The binder covers a largely helical face of the target, a chemoreceptor zinc-binding domain-containing protein from Adhaeribacter. This surface mixes nonpolar side chains with serines and lysines, and it extends onto an adjoining loop. The binder lays two helices across it.

Target sequence: MSDLKYVFESAKIKHFVFKSKVKSYLYGSNTPLEPILNYRQCSFGQWIYDVGLPRFDHLPEMHQLEKVHRDIHDHAIYLVNLKQADRTETALAGLPKLEQLADSIVELLKQIQDKAEID

Starting binder sequence: EPEEEFEEEEEEAEEFEAIAEAAEELLKKLQKYMKELEAIEKEIMSSPGNEEKAEPAQRKKQKLQQKLEELLDELDRLYKAQQEEEEEED

All structures and effects here come from computation and interface scoring, with no experiment behind them. Substitutions are always in the binder, and each variant is made from and compared with the working design, the best one so far.

Binder L68, in helix 2, packs against target F16 and V17. What does L68I do?

Prediction: Binding is greatly reduced, and the model cannot place the binder with confidence. Isoleucine is just as nonpolar but branches closer to the backbone, so this site may depend on leucine's shape.

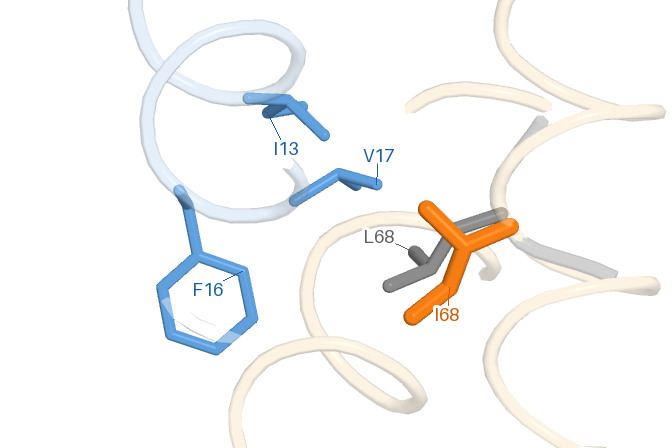
L68I, laid onto the earlier pose beside target I13, F16 and V17, with the old side chain gray, the new one orange and target residues blue. In every panel, a dashed line is a polar contact in that particular model; the discussion ignores those that don't recur across predictions.

Binder Q65, in helix 2, hydrogen bonds to target S24 and to both the backbone and side chain of S20. How does Q65N compare?

Prediction: It is far inferior by the score. N65 keeps only a bond to the side chain of target S20, and binder E41 and Q62 lose their bonds to target S20 and S29. The shorter amide probably cannot span both serines.

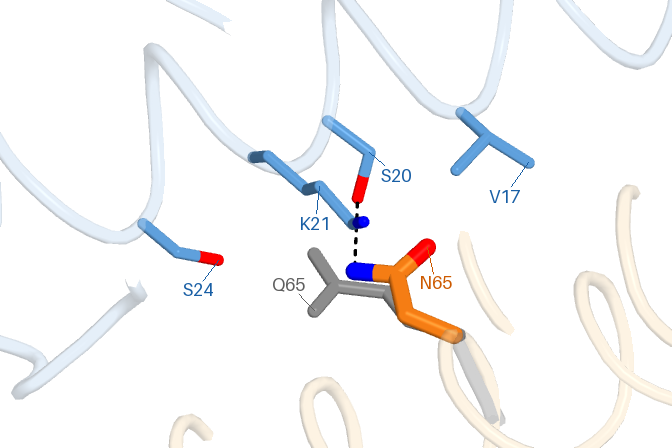
Q65N with target V17, S20, K21 and S24.

Binder L30, in helix 1, packs on target I13. In helix 2, K61 hydrogen bonds to target S24 and the S20 backbone, while L72 rests on target S10, I13 and K14. What follows from L30P/K61R/L72Y?

Prediction: Binding is essentially unchanged, and the working design stays. P30 touches target E9 and I13, R61 keeps the S24 bond, and Y72 retains leucine's partners while hydrogen bonding to target S10 and S43. Proline usually strains a helix, so gains and losses may cancel.

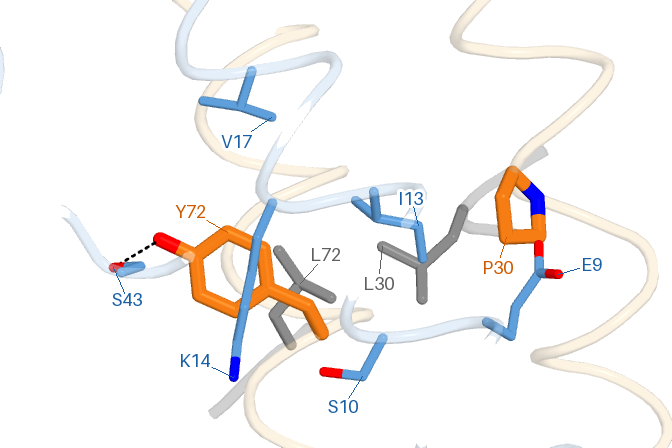
L72Y and L30P with target E9, S10, I13, K14, V17 and S43.

Binder E24, in helix 1, forms a salt bridge with target K5, and L30 touches target I13. Y79, in helix 2, packs on target D3 and V7 and hydrogen bonds to D3. How does E24K/L30Q/Y79F fare?

Prediction: The modelled interaction gets much weaker, and the binder adopts a different pose. K24 pairs with target E9, Q30 bonds to S20, and F79 lands on I13, K14 and V17. The binder seems to slide along the target helix, though no single substitution can be blamed.

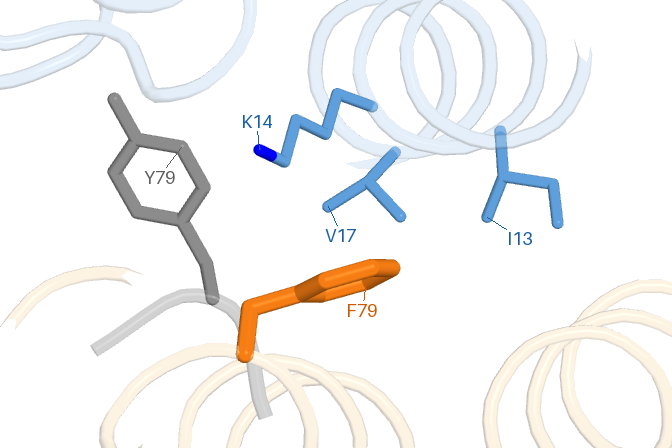
Y79F with target I13, K14 and V17, the old binder laid onto the new pose.

Binder L72 lies against target S10, I13 and K14. What is the effect of L72Q alone?

Prediction: The variant binds more weakly in the model. Q72 still reaches target I13 and K14 but leaves S10. A polar amide is probably a poorer cover for isoleucine and the hydrocarbon stem of lysine.

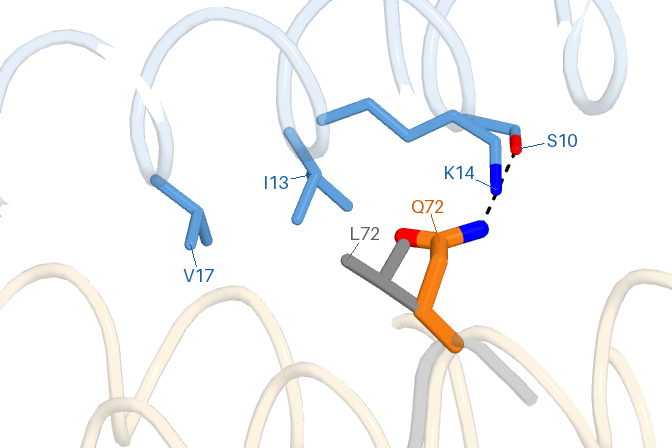
L72Q with target S10, I13, K14 and V17.

Binder L75, in helix 2, only grazes target S10. What happens with L75K?

Prediction: Binding is reduced. K75 packs on target Y6 and hydrogen bonds to its backbone and to S10, while binder L72 loses its contact with S10. The new bonds may not repay the cost of drawing a charged group out of water.

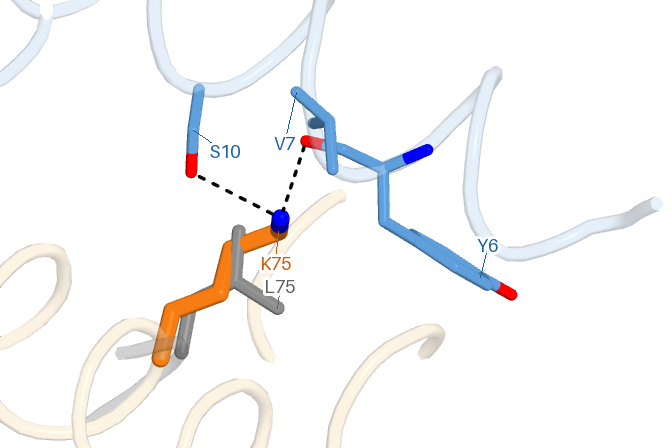
L75K with target Y6, V7 and S10.

Binder E24 pairs with target K5, K61 bonds to target S20 and S24, and L72 covers target S10, I13 and K14. Where does E24D/K61Q/L72W rank?

Prediction: It is inferior by the score. D24 loses the salt bridge, and Q61 keeps the bond to target S24 but not S20. W72 trades target S10 for V17 and S43, while binder E69 comes off V17. The shorter acid or the bulky ring could be responsible, but neither is tested alone.

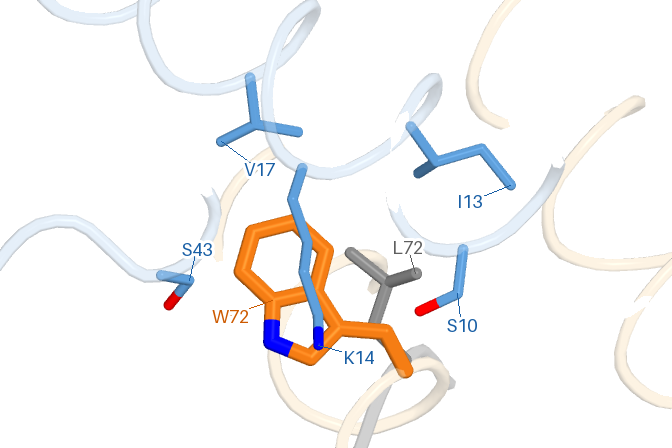
L72W with target S10, I13, K14, V17 and S43.

Binder K61 packs on target S20 and hydrogen bonds to its backbone and to S24. What comes of reversing the charge with K61E?

Prediction: Binding stays about the same, so K61 remains. E61 keeps only the bond to target S24, and binder L68 loses contact with target F16. Either charge can hydrogen bond to a serine hydroxyl, which may explain the tolerance.

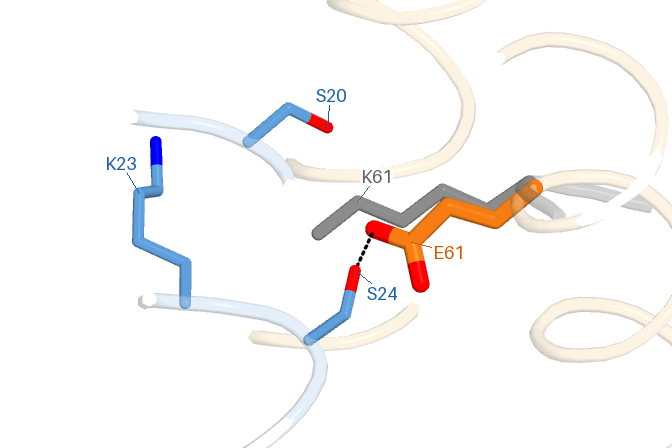
K61E with target S20, K23 and S24.

Binder Q58, in helix 2, hydrogen bonds to the backbone of target S24 and Y27. How does Q58T perform?

Prediction: The modelled interaction gets weaker. T58 merely brushes target S29, and binder I44, K61 and L68 lose contacts with target Y27, the S20 backbone and F16, respectively. Threonine is probably too short to reach the end of the target helix.

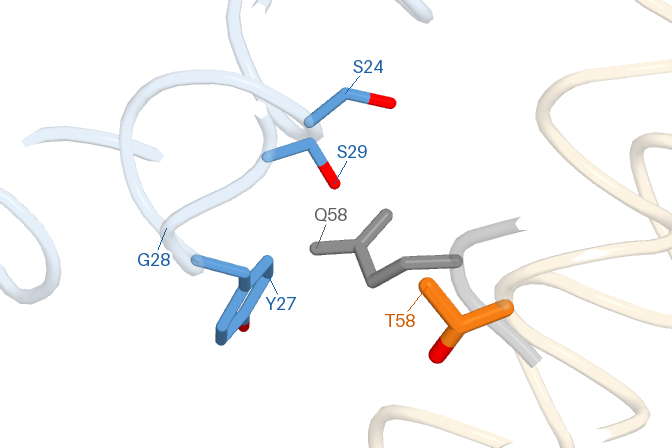
Q58T with target S24, Y27, G28 and S29.

Binder E38, in helix 1, packs against target F16. What does E38L do?

Prediction: This variant is predicted to bind more tightly and becomes the working design. L38 also packs on target F16, the pose shifts, and binder Q62 loses its bond to target S29. Leucine likely suits the aromatic ring better than a carboxylate that prefers water.

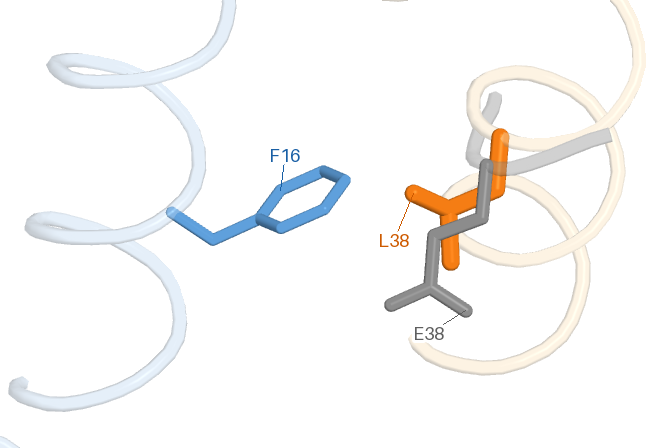
E38L with target F16.

Binder E69, in helix 2, packs on target V17 and forms a salt bridge with K21. What is the result of E69D?

Prediction: It is predicted to bind far worse. The pose shifts, leaving D69 away from both partners and only faintly touching target K5 and Y6. Since the charge is preserved, glutamate's extra length is probably what lets it cover the valine and reach the lysine.

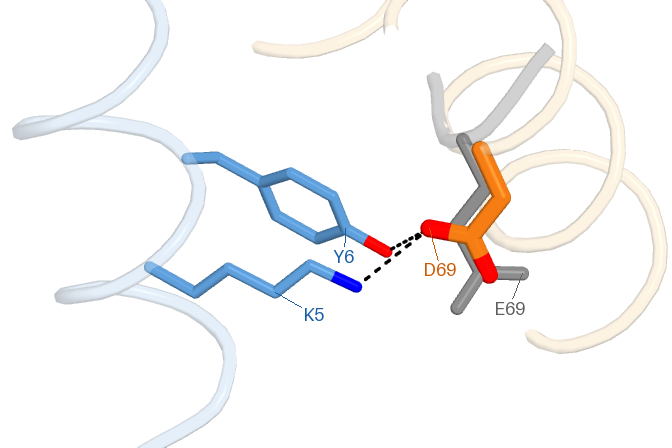
E69D with target K5 and Y6, the old binder laid onto the new pose.

Binder A20, in helix 1, has no lasting target contact, and L30 touches target I13. Y79 now packs on target D3, Y6 and V7 and hydrogen bonds to R55. How does A20E/L30I/Y79I compare?

Prediction: It is superior by the score, and all three substitutions are carried forward. E20 skims target Y6, I30 stays on I13, and I79 packs on Y6 and V7. As the pose shifts, binder E24 and L27 also engage target Y6. Closer packing around that tyrosine may explain the gain, but the credit cannot be divided.

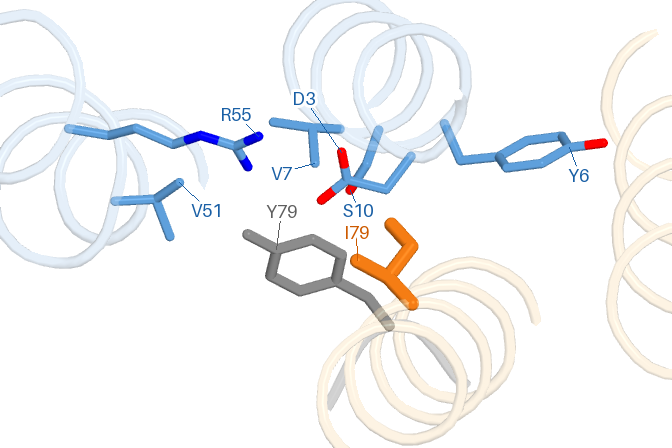
Y79I with target D3, Y6, V7, S10, V51 and R55.

Binder P48, in the loop between the helices, rests on target Y27. Near the end of helix 2, Q82 and E86 touch target D3 and M1. What follows from P48M/Q82F/E86L?

Prediction: Binding falls sharply, and no reliable pose emerges. Losing proline may loosen the loop, and nonpolar groups may suit the target's polar N-terminal end poorly, but there are no contacts to check either idea against.

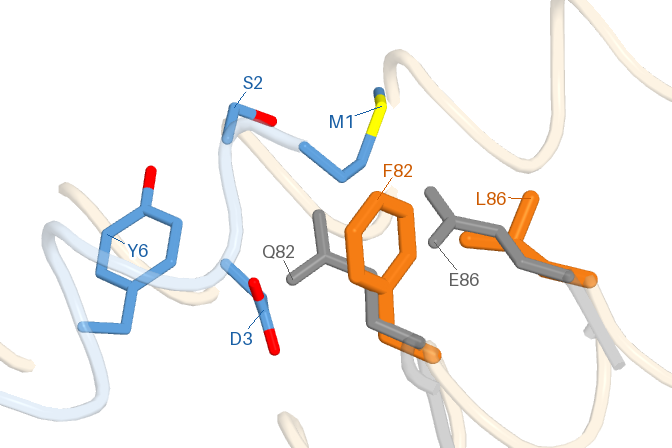
Q82F and E86L, laid onto the earlier pose beside target M1, S2, D3 and Y6.

Binder E24 now pairs with target K5 and both packs on and bonds to Y6. L72 covers target S10, I13 and K14, and Q82 touches D3. What does E24K/L72F/Q82S do?

Prediction: The score hardly moves, and the working design is kept. K24 has only a glancing contact with target Y6, F72 exchanges S10 for V17 and S43, and S82 touches M1. Binder M34 leaves target I13. Either the salt bridge is dispensable or the new packing offsets its loss.

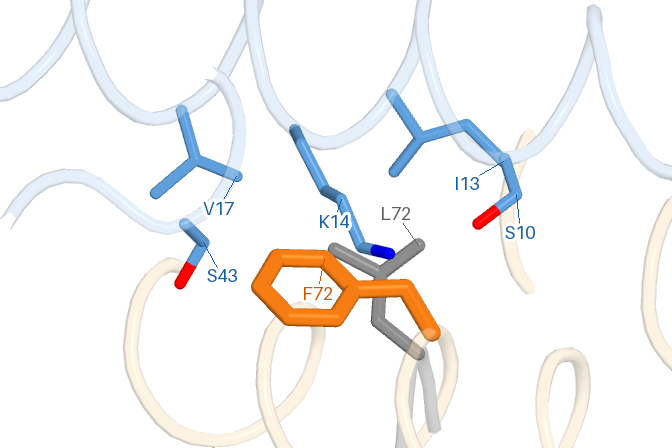
L72F with target S10, I13, K14, V17 and S43.

Binder Q31 and I40, in helix 1, make no consistent target contact, while P48 sits on target Y27. How does Q31H/I40N/P48M fare?

Prediction: It binds worse in the model. H31 grazes target E9, N40 stays clear of the target, and M48 still meets Y27. Binder E51 loses its packing on target Y27 and G28, though K61 and Q62 gain contacts. The loop may be disturbed, or asparagine may weaken the helix.

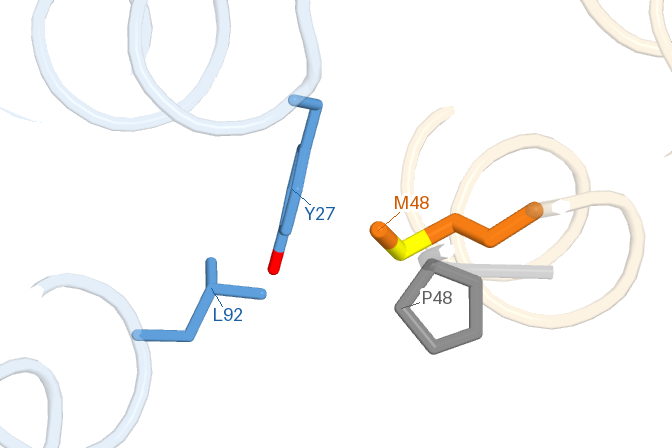
P48M with target Y27 and L92.

Binder L37, in helix 1, packs on target F16. What is the effect of L37I?

Prediction: Binding is about unchanged, and leucine is retained. I37 still touches target F16. Binder E41 trades packing on target K23 for a bond to S20, and E86 bonds to target S2. This position seems less sensitive to branching than binder position 68.

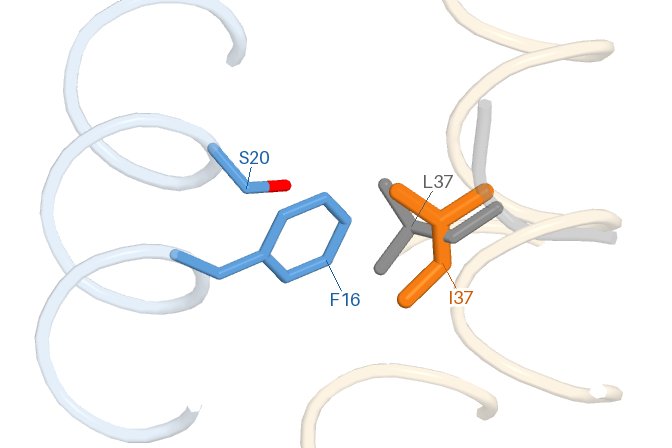
L37I with target F16 and S20.

Binder A23, in helix 1, touches target Y6. Q58 bonds to the backbone of target S24 and Y27 and packs on S29, while Q62, in helix 2, brushes target N30, T31 and P32. Where does A23M/Q58L/Q62A rank?

Prediction: It scores about level with the working design and is not adopted. M23 stays on target Y6, A62 has no lasting contact, and L58 packs on target S24, Y27, G28 and S29. Leucine may replace hydrogen bonds with packing that the shorter threonine could not supply, although the other substitutions blur the comparison.

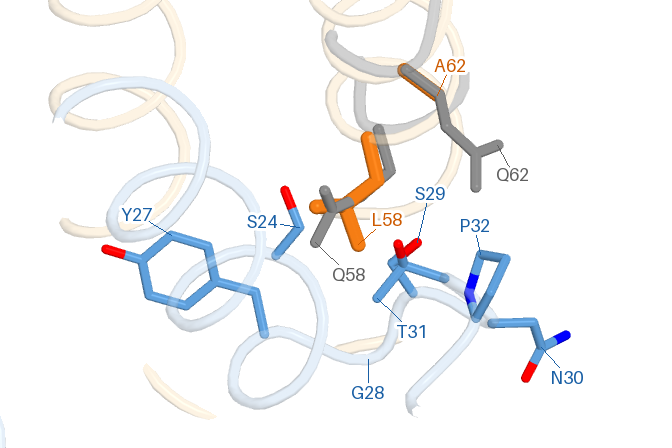
Q58L and Q62A with target S24, Y27, G28, S29, N30, T31 and P32.

The best design overall carries A20E/L30I/E38L/Y79I. It is predicted to bind far better than the starting binder, and its interface is modelled with confidence.

Final binder sequence: EPEEEFEEEEEEAEEFEAIEEAAEELLKKIQKYMKELLAIEKEIMSSPGNEEKAEPAQRKKQKLQQKLEELLDELDRLIKAQQEEEEEED

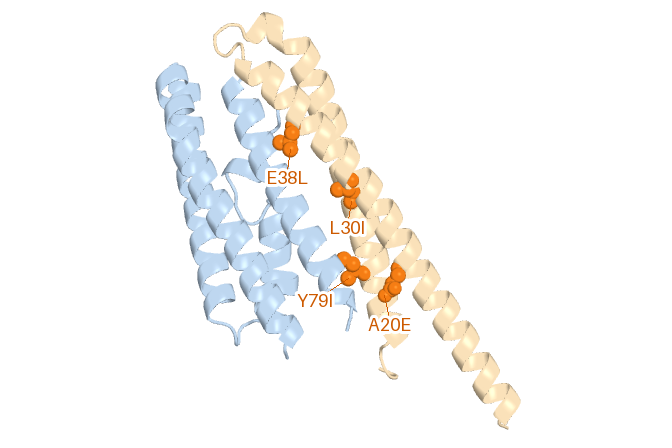
The final complex, with the target pale blue, the binder pale orange and the side chains that differ from the start as orange spheres.

The predictions favor a nonpolar core over target I13, F16 and V17, supplied by binder I30, M34, L37, L38, L68 and L72. Leucine is preferred to glutamate at 38 and to isoleucine at 68. Position 72 fares worse with glutamine, while tyrosine and phenylalanine appear in variants that hold level. At one end, binder E24, L27 and I79 gather around target Y6, and at the other, I44, M45, P48 and E51 cover target Y27.

Beside the core, the predictions favor side chains with enough reach: glutamine at binder 65 for target S20 and S24, glutamate at 69 for target V17 and K21, and something longer than threonine at 58. The charge at binder 61 seems to matter little. They argue against shortening 58, 65 or 69, against lysine at 75 and, less certainly, against replacing the loop proline, since both variants containing P48M score lower but also carry other substitutions.